The target was an HTH gntR-type domain-containing protein from Micromonosporaceae, and the sequence used may represent only one domain of it. The binder, a nanobody (VHH), sat on a mostly helical surface and on the loop leading into it from the target's N terminus.

Target sequence: MYVRSNLRPMTNPLSAVPLYQQLADLLAGQIERGELRPGQLLPSELHLQQTYDVSRGTVRMAMRVLRERGLITTIQARGSFVAER

Starting nanobody: QVQLQESGGGLVQPGGSLRLSCAASGFIVREDFMSWVRQAPGEGREWVSSISGYGGDTWYADSVKGRFTIARDNVKNTLYLLMDSLKSDDTAVYYCAKANPLGRRGRASYWGQGTQVTVSS

This is the structural model for those sequences.
């Protein structure tokens, strides 16, 4: 649902924050709140691209941030999972 | 039911300092991106600073870098903007905002009513 004339196009409170950092923090929040539980499989890269309308590169960078923070673990051929704690 | 209430604005001389506060209710400040945006008379809104929810990373406009500090107090559920070395160009209404990450999905950001900062000799 897109309403062009009613959007506030000159006001983006996150305009200088890279999209991959926005996505990484959004997913980190889901993990912190328990919406994604330890051991749970994250949505696929394609699903994340489609859900958030972002490029594959953005998703890959966001996932790298989450791995570097220790929030997820990636298992080849199986996907990325919320880290056990 | 999200509410944001800015305070701490006022009249200050060039070189002075102010601390703006943004008391939040209806959500937890730590869980979201929070931003400061300002609007000078007759101008569009200018992004000033952001802080990430869970990572604590901060970003600043080039015009305020080194002079302003964004911070939050998770116990008080309050966002701050510490402004040092104020200049006349910093005169504006300052708004805090609960930012909706990846806001292209049609979700609105929430804004306070603003607090006036006036820097004049």
């Amino acid at each position: 649902m897109y309403v062009r004339s009613n959007l506030r196009p000159m006001t983006n409170p996150l305009s200088a924050v890279p999209l991959y950092q926005q996505l990484a923090d959004l997913l980190a929040g889901q993990i912190e709140r328990g919406e994604l539980r330890p051991g749970q499989l994250l949505p696929s890269e394609l699903h994340l691209q489609q859900t958030y309308d972002v490029s594959r590169g953005t998703v890959r960078m966001a996932m790298r941030v989450l791995r570097e923070r220790g929030l997820i673990t990636t298992i080849q051929a199986r996907g990325s999972f919320v880290a056990e704690r | 039911q999200v509410q944001l209430q800015e305070s701490g604005g006022g009249l200050v001389q060039p070189g002075g300092s102010l601390r703006l506060s943004c008391a939040a209710s209806g959500f937890i400040v730590r869980e979201d991106f929070m931003s400061w945006v300002r609007q000078a008379p007759g101008e569009g809104r200018e992004w000033v600073s952001s802080i990430s929810g869970y990572g604590g990373d901060t970003w600043y406009a080039d015009s305020v870098k080194g002079r302003f500090t964004i911070a939050r107090d998770n116990v008080k559920n309050t966002l701050y903007l510490l402004m040092d070395s104020l200049k006349s160009d910093d005169t504006a209404v300052y708004y805090c905002a609960k930012a909706n990450p990846l806001g292209r999905r049609g979700r609105a950001s929430y804004w306070g009513q603003g607090t006036q900062v006036t820097v004049s000799s």

All structures and effects on binding were computed, not measured, and may be mistaken. Residues were numbered sequentially along each chain, without an antibody numbering scheme.

In the starting model, the binder's Ser35, Trp47, Ser50, Ala99 and Trp111 gathered around target Pro13. The CDR2 backbone hydrogen-bonded to target Asp25, and binder Asp57 formed a salt bridge with target Arg69. From CDR3, Pro101 and Leu102 covered a patch made of target Gln22, Leu23, Leu26 and Tyr52. Each step mutated the reference, meaning the best design so far, and was compared with it.

Step 1, S109D, was predicted to strengthen binding greatly. Ser109 in CDR3 had only grazed target Arg8 and Pro13, whereas the aspartate rested against Pro13, and binder Arg104 gained a contact with target Leu26. No salt bridge appeared for the new charge, so the benefit may have come from a better seating of CDR3. This design became the reference.

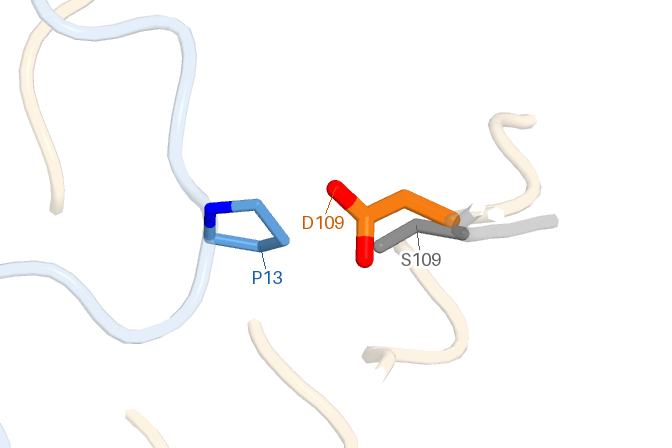
S109D beside target Pro13, with the old side chain in gray, the new one in orange and the target in blue. Each close-up shows one of several predicted models, with close polar atoms joined by dashes; some don't hold up in repeat predictions, and the text doesn't count them.

In step 2, L102F gave a far poorer predicted binder. Binder Leu102 had nestled among target Leu19, Gln22, Leu23 and Tyr52, with a backbone hydrogen bond to Gln22. Phenylalanine also reached target Leu26 and Val54, but the hydrogen bond disappeared and binder Arg104 lost its hold on Leu26 and Tyr52. The larger ring seemed to win its extra contacts at the expense of existing ones, and leucine was retained.

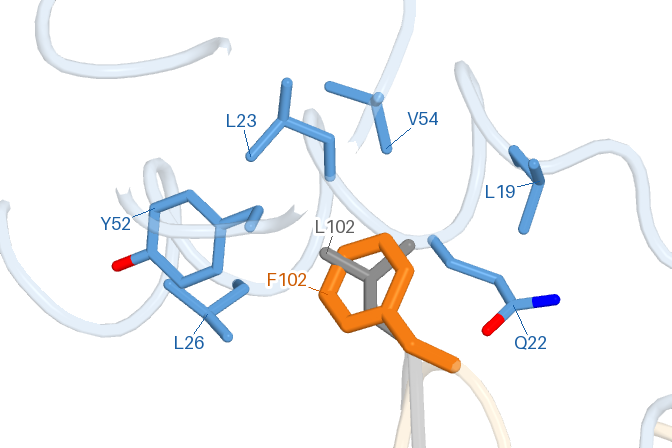
L102F among target Leu19, Gln22, Leu23, Leu26, Tyr52 and Val54.

G53R, step 3, came out far behind in the prediction. This CDR2 position kept its backbone hydrogen bond to target Asp25, and the arginine added packing against the same residue, so the contacts did not explain the drop. The turn may have needed glycine's small size or backbone freedom. The reference stayed as it was.

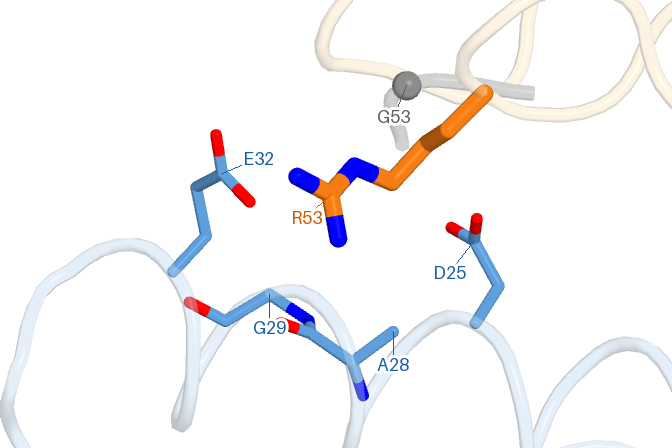
G53R near target Asp25, Ala28, Gly29 and Glu32.

Step 4 introduced P101N, which was predicted to bind far worse. In the reference, binder Pro101 lay only lightly against target Leu14, Gln22 and Leu26, yet with asparagine the nanobody could not be placed reliably on the target. Proline restricts the backbone, so its value may have been in shaping CDR3 next to Leu102. The mutation was dropped.

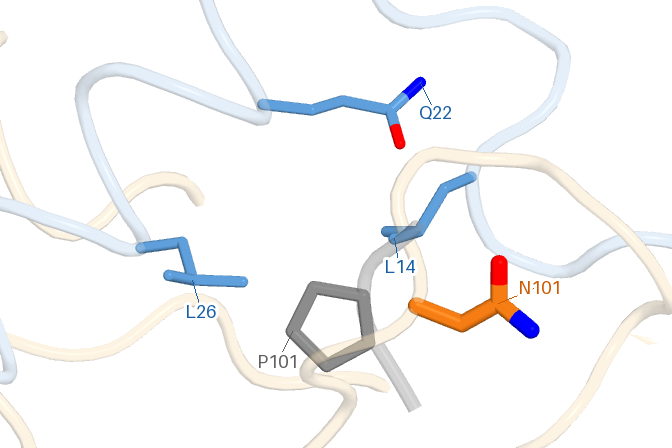
P101N with target Leu14, Gln22 and Leu26.

With D57E+P101Y in step 5, predicted binding weakened sharply. The pair lengthened the binder's acidic partner for target Arg69 and put a large aromatic residue in place of the CDR3 proline. No trustworthy model of the complex emerged, leaving no new contacts to interpret. Losing the proline could have been enough, given step 4, but the two effects were not separated and neither mutation was kept.

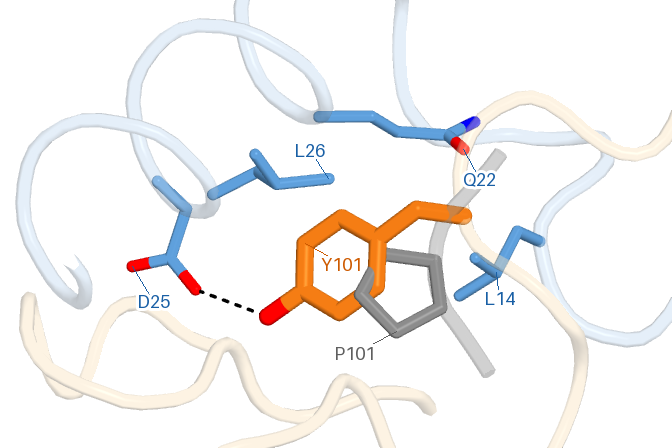
P101Y with target Leu14, Gln22, Asp25 and Leu26.

Step 6, I28A+G55L, produced a better predicted binder. Position 28 in CDR1 had no lasting contact with the target as either residue. Gly55 in CDR2 had none in the reference either, but leucine lay across target Ala24, Asp25, Ala28 and Arg69 and made backbone hydrogen bonds to Asp25 and Arg69. Binder Ser52 also settled against Asp25. Alanines on a helix leave a shallow nonpolar surface that a leucine can cover, which offered a plausible explanation, although neither mutation was tested alone. Both were carried forward.

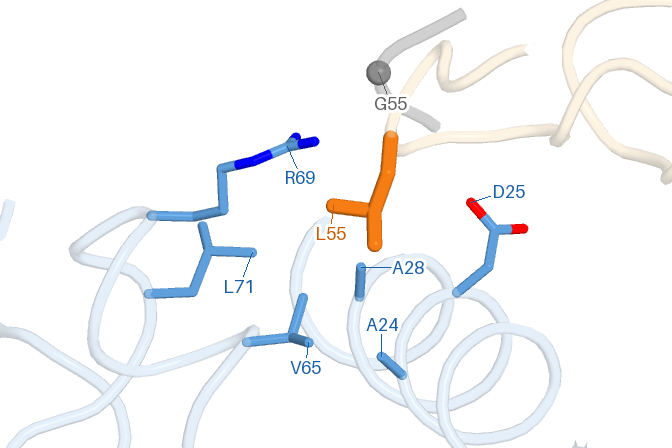
G55L with target Ala24, Asp25, Ala28, Val65, Arg69 and Leu71.

S50Y+L55H followed in step 7 and was predicted to weaken binding greatly. Binder Ser50 had just brushed target Pro13, Leu14 and Val17, while tyrosine pressed against the latter two and hydrogen-bonded to target Asp25. Of the leucine's contacts, His55 retained only packing with target Arg69. The nanobody shifted, losing the hydrogen bonds from its Trp47 to the Pro13 backbone and from its Gly53 and Tyr54 backbone to Asp25. Added bulk at 50, a more polar ring at 55, or both could have unseated it. The reference was unchanged.

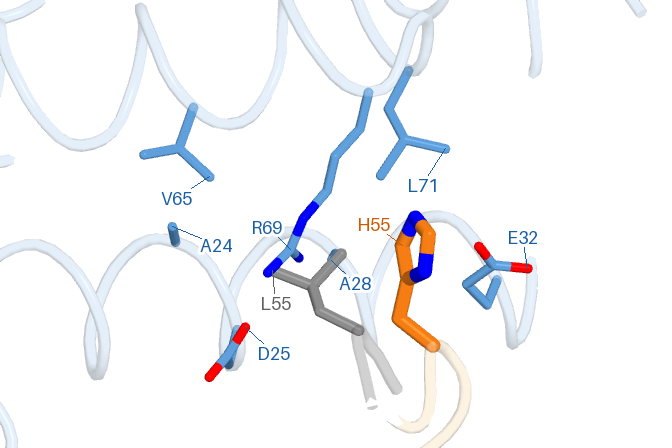
L55H with target residues including Ala24, Asp25, Ala28 and Arg69.

In step 8, Y54L+L102H fell far behind the reference in the prediction. Leucine at binder position 54 kept the backbone bond to target Asp25 but lacked the tyrosine's hydrogen bond to Arg33 and its contact with Ala28. Binder His102 kept the backbone bond to target Gln22 and added a bond to the backbone of Asp53, yet packed only against Leu19, as might be expected of a polar ring on a largely nonpolar patch. Binder Arg104 also ended up near the like-charged target Arg33, and Trp47 lost its bond to target Pro13. Either mutation could have contributed, and both were discarded.

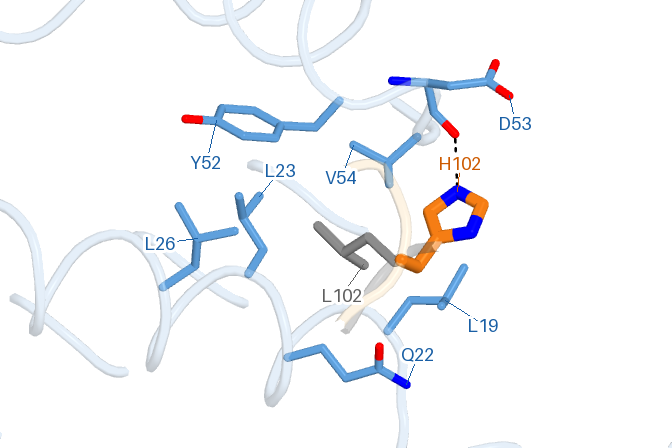
L102H with target residues including Leu19, Gln22, Leu23, Tyr52 and Asp53.

Step 9 was D32N, and the design was predicted to bind better. Neither aspartate nor asparagine at this CDR1 position made a stable contact with the target, and the one gain was packing between binder Tyr54 and target Asp25. Removing a negative charge may have helped against a helix bearing Asp25 and Glu32, or may have adjusted the binder's loops, but the contacts did not settle the cause. Asn32 became part of the reference.

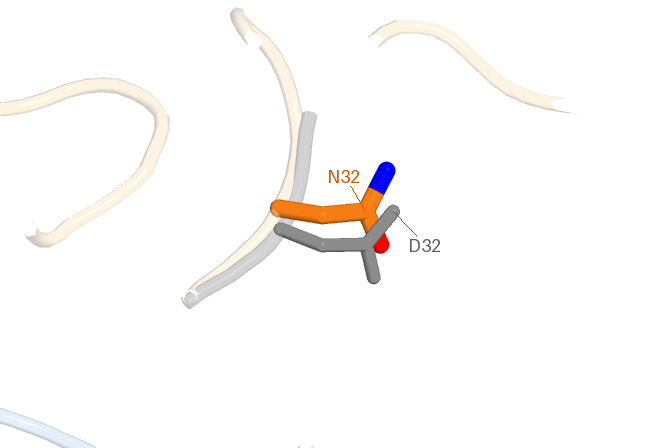
D32N on the binder, with no target residue close enough to be drawn.

A28T+N100E, step 10, left predicted binding about the same. Binder position 28 still had no persistent target partner, and glutamate at 100 skimmed target Leu14 just as asparagine had. Binder Phe33 lost its contact with target Val17. Both side chains appeared peripheral enough to tolerate these replacements, which were not adopted.

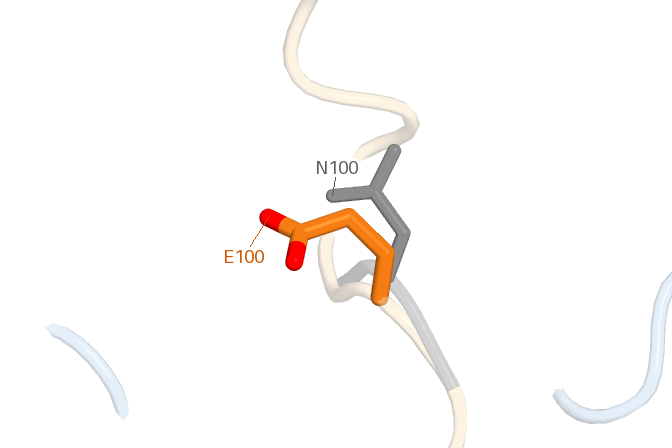
N100E on the binder, with no target residue near enough to show.

Step 11 combined S52G+R104F and yielded a poorer predicted binder. Binder Ser52 had rested on target Asp25, which glycine hardly reached. Binder Arg104 had spanned target Leu26 and Tyr52, but phenylalanine met only Tyr52. Elsewhere, binder Trp59 gained target Pro18 while Phe33 lost target Val17. A long, flexible arginine may have bridged its patch better than a rigid ring, though packing was lost at both mutated positions. The pair was set aside.

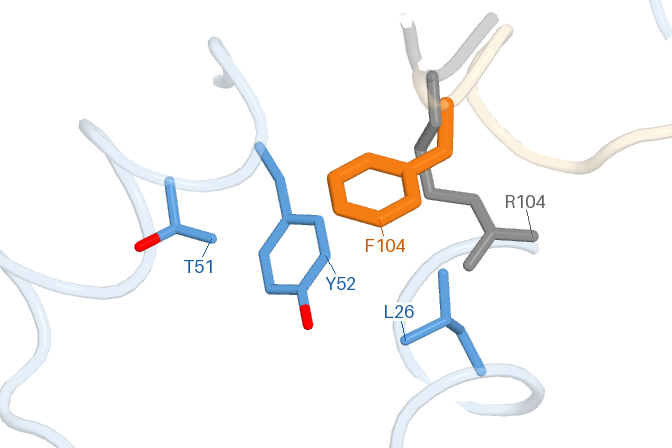
R104F beside target Leu26, Thr51 and Tyr52.

For P101E in step 12, the prediction was much weaker binding. Binder Pro101 by now sat against target Gln22 and Leu26, whereas glutamate made only glancing contact with Leu14 and Gln22. Together with the asparagine and tyrosine variants, this suggested a need for proline's compact nonpolar ring, its backbone constraint, or both. Proline remained.

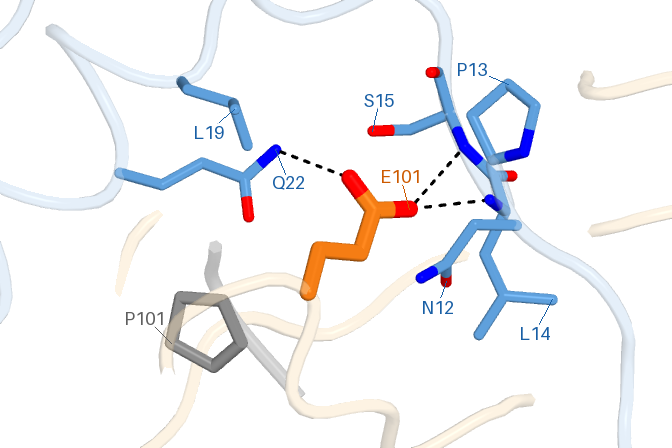
P101E, with the old binder laid onto the new pose, near target residues including Pro13, Leu14, Leu19 and Gln22.

Step 13, L55I+D57T, came out behind in the prediction. Isoleucine covered the same target residues as binder Leu55 and kept the backbone bond to target Asp25, but lost the one to Arg69. Neutral threonine could not replace the salt bridge from binder Asp57 to that arginine and found no steady partner. The looser hold on Arg69 probably mattered, with each mutation's share unknown, and the reference stood.

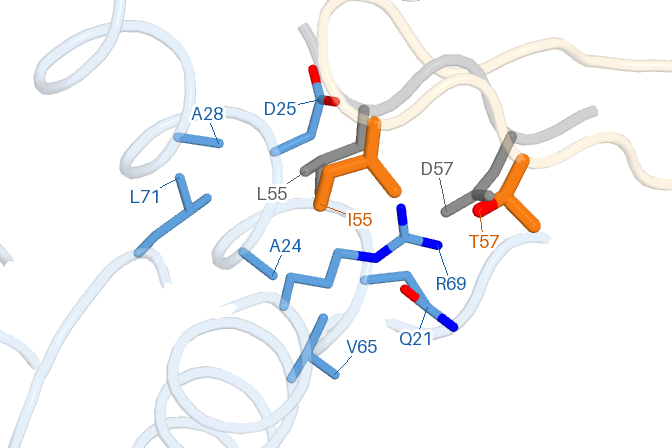
L55I+D57T with target residues including Gln21, Ala24, Asp25, Ala28 and Arg69.

N100P, in step 14, was predicted to bind far worse. Binder Asn100 had made only a faint contact with target Leu14, and proline made no consistent one. The larger changes were in its CDR3 neighbours: Ala99 came away from target Pro13, and Leu102 lost both its contact with target Leu19 and its backbone bond to Gln22. Since glutamate had been tolerated here in step 10, proline's restricted backbone was a likelier cause than the loss of the asparagine side chain. The mutation was not kept.

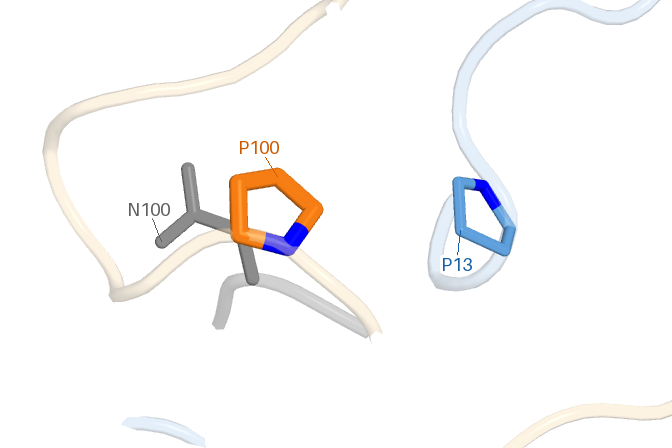
N100P near target Pro13.

In step 15, R30T+F33R made a much poorer predicted binder. In the reference, binder Arg30 formed a salt bridge with target Glu32, and Phe33 lay among target Leu14, Val17, Gln22 and Asp25. The mutant complex was too uncertain for its contacts to be read. Placing a charge against leucine and valine was plausibly costly, as was removing the partner of Glu32, but the effects could not be told apart. Both original residues stayed.

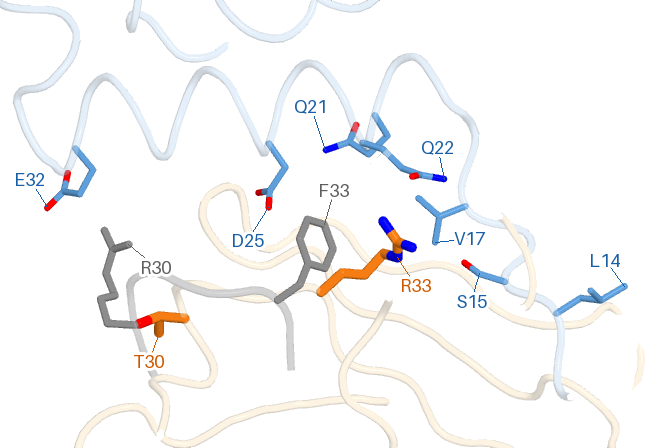
R30T+F33R with target residues including Leu14, Val17, Gln22, Asp25 and Glu32.

Step 16, R30F+L102W, was predicted to weaken binding by a wide margin. Binder Phe30 offered no stable contact in place of the salt bridge to target Glu32. Trp102 reached target Val54 and hydrogen-bonded to the Tyr52 backbone, but gave up Leu26 and the backbone bond to Gln22. The nanobody moved, bringing its Arg45 and Trp111 onto target Met10 and its Pro101 onto Leu14, while its Phe33 left Val17. This echoed L102F and suggested that large rings fitted poorly there, although R30F may have contributed. Neither was carried forward.

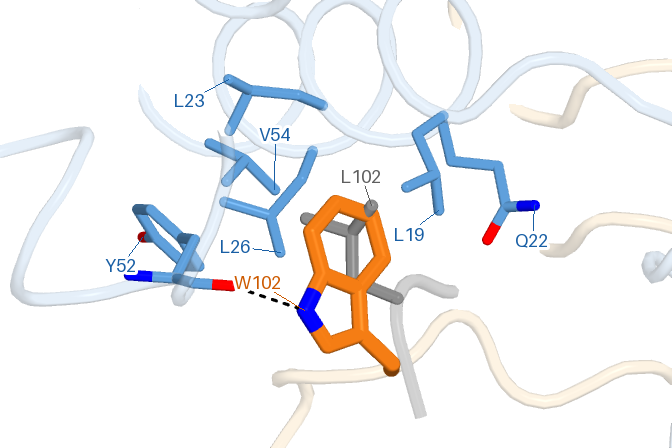
L102W among target Leu19, Gln22, Leu23, Leu26, Tyr52 and Val54.

The best design overall was the reference established in step 9. It carried I28A+D32N+G55L+S109D, had a confidently modelled interface, and was predicted to bind far better than the starting nanobody.

Final nanobody: QVQLQESGGGLVQPGGSLRLSCAASGFAVRENFMSWVRQAPGEGREWVSSISGYLGDTWYADSVKGRFTIARDNVKNTLYLLMDSLKSDDTAVYYCAKANPLGRRGRADYWGQGTQVTVSS

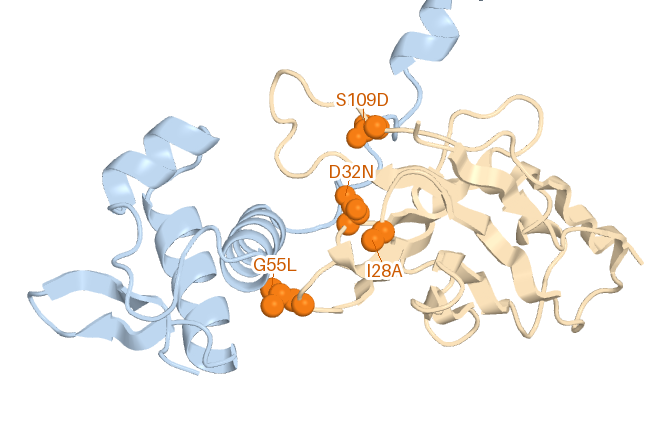
The final complex, with the target in pale blue, the binder in pale orange and the side chains that differ from the start as orange spheres.

Taken together, the predictions favored a binder that held three neighbouring parts of this target. At the loop around target Pro13, the binder's Ser35, Trp47 and Ser50 hydrogen-bonded to the backbone, while Ala99, Asp109 and Trp111 enclosed the proline and the aromatic Phe33 covered target Leu14 and Val17. Around target Asp25 and Arg69, they favored a CDR2 with its backbone hydrogen bonds intact, glycine at 53, tyrosine at 54, a nonpolar leucine at 55 and an acidic aspartate at 57. On the patch around target Leu19, Gln22, Leu23, Leu26 and Tyr52, they favored a CDR3 with a rigid Pro101, a medium-sized aliphatic Leu102 and a long Arg104. In CDR1, Arg30 supplied a positive partner for target Glu32, and neutral asparagine was preferred to aspartate at 32 despite making no direct contact.

The clearest things to avoid, on the evidence of single mutations in the binder, were replacing Pro101 and introducing proline at 100, arginine at 53 or phenylalanine at 102. Paired mutations argued less directly against other rings at 102, bulk at 50, charge at 33 and the loss of either salt bridge. Added contacts tended to accompany better predicted binding only when the existing backbone hydrogen bonds and packing survived.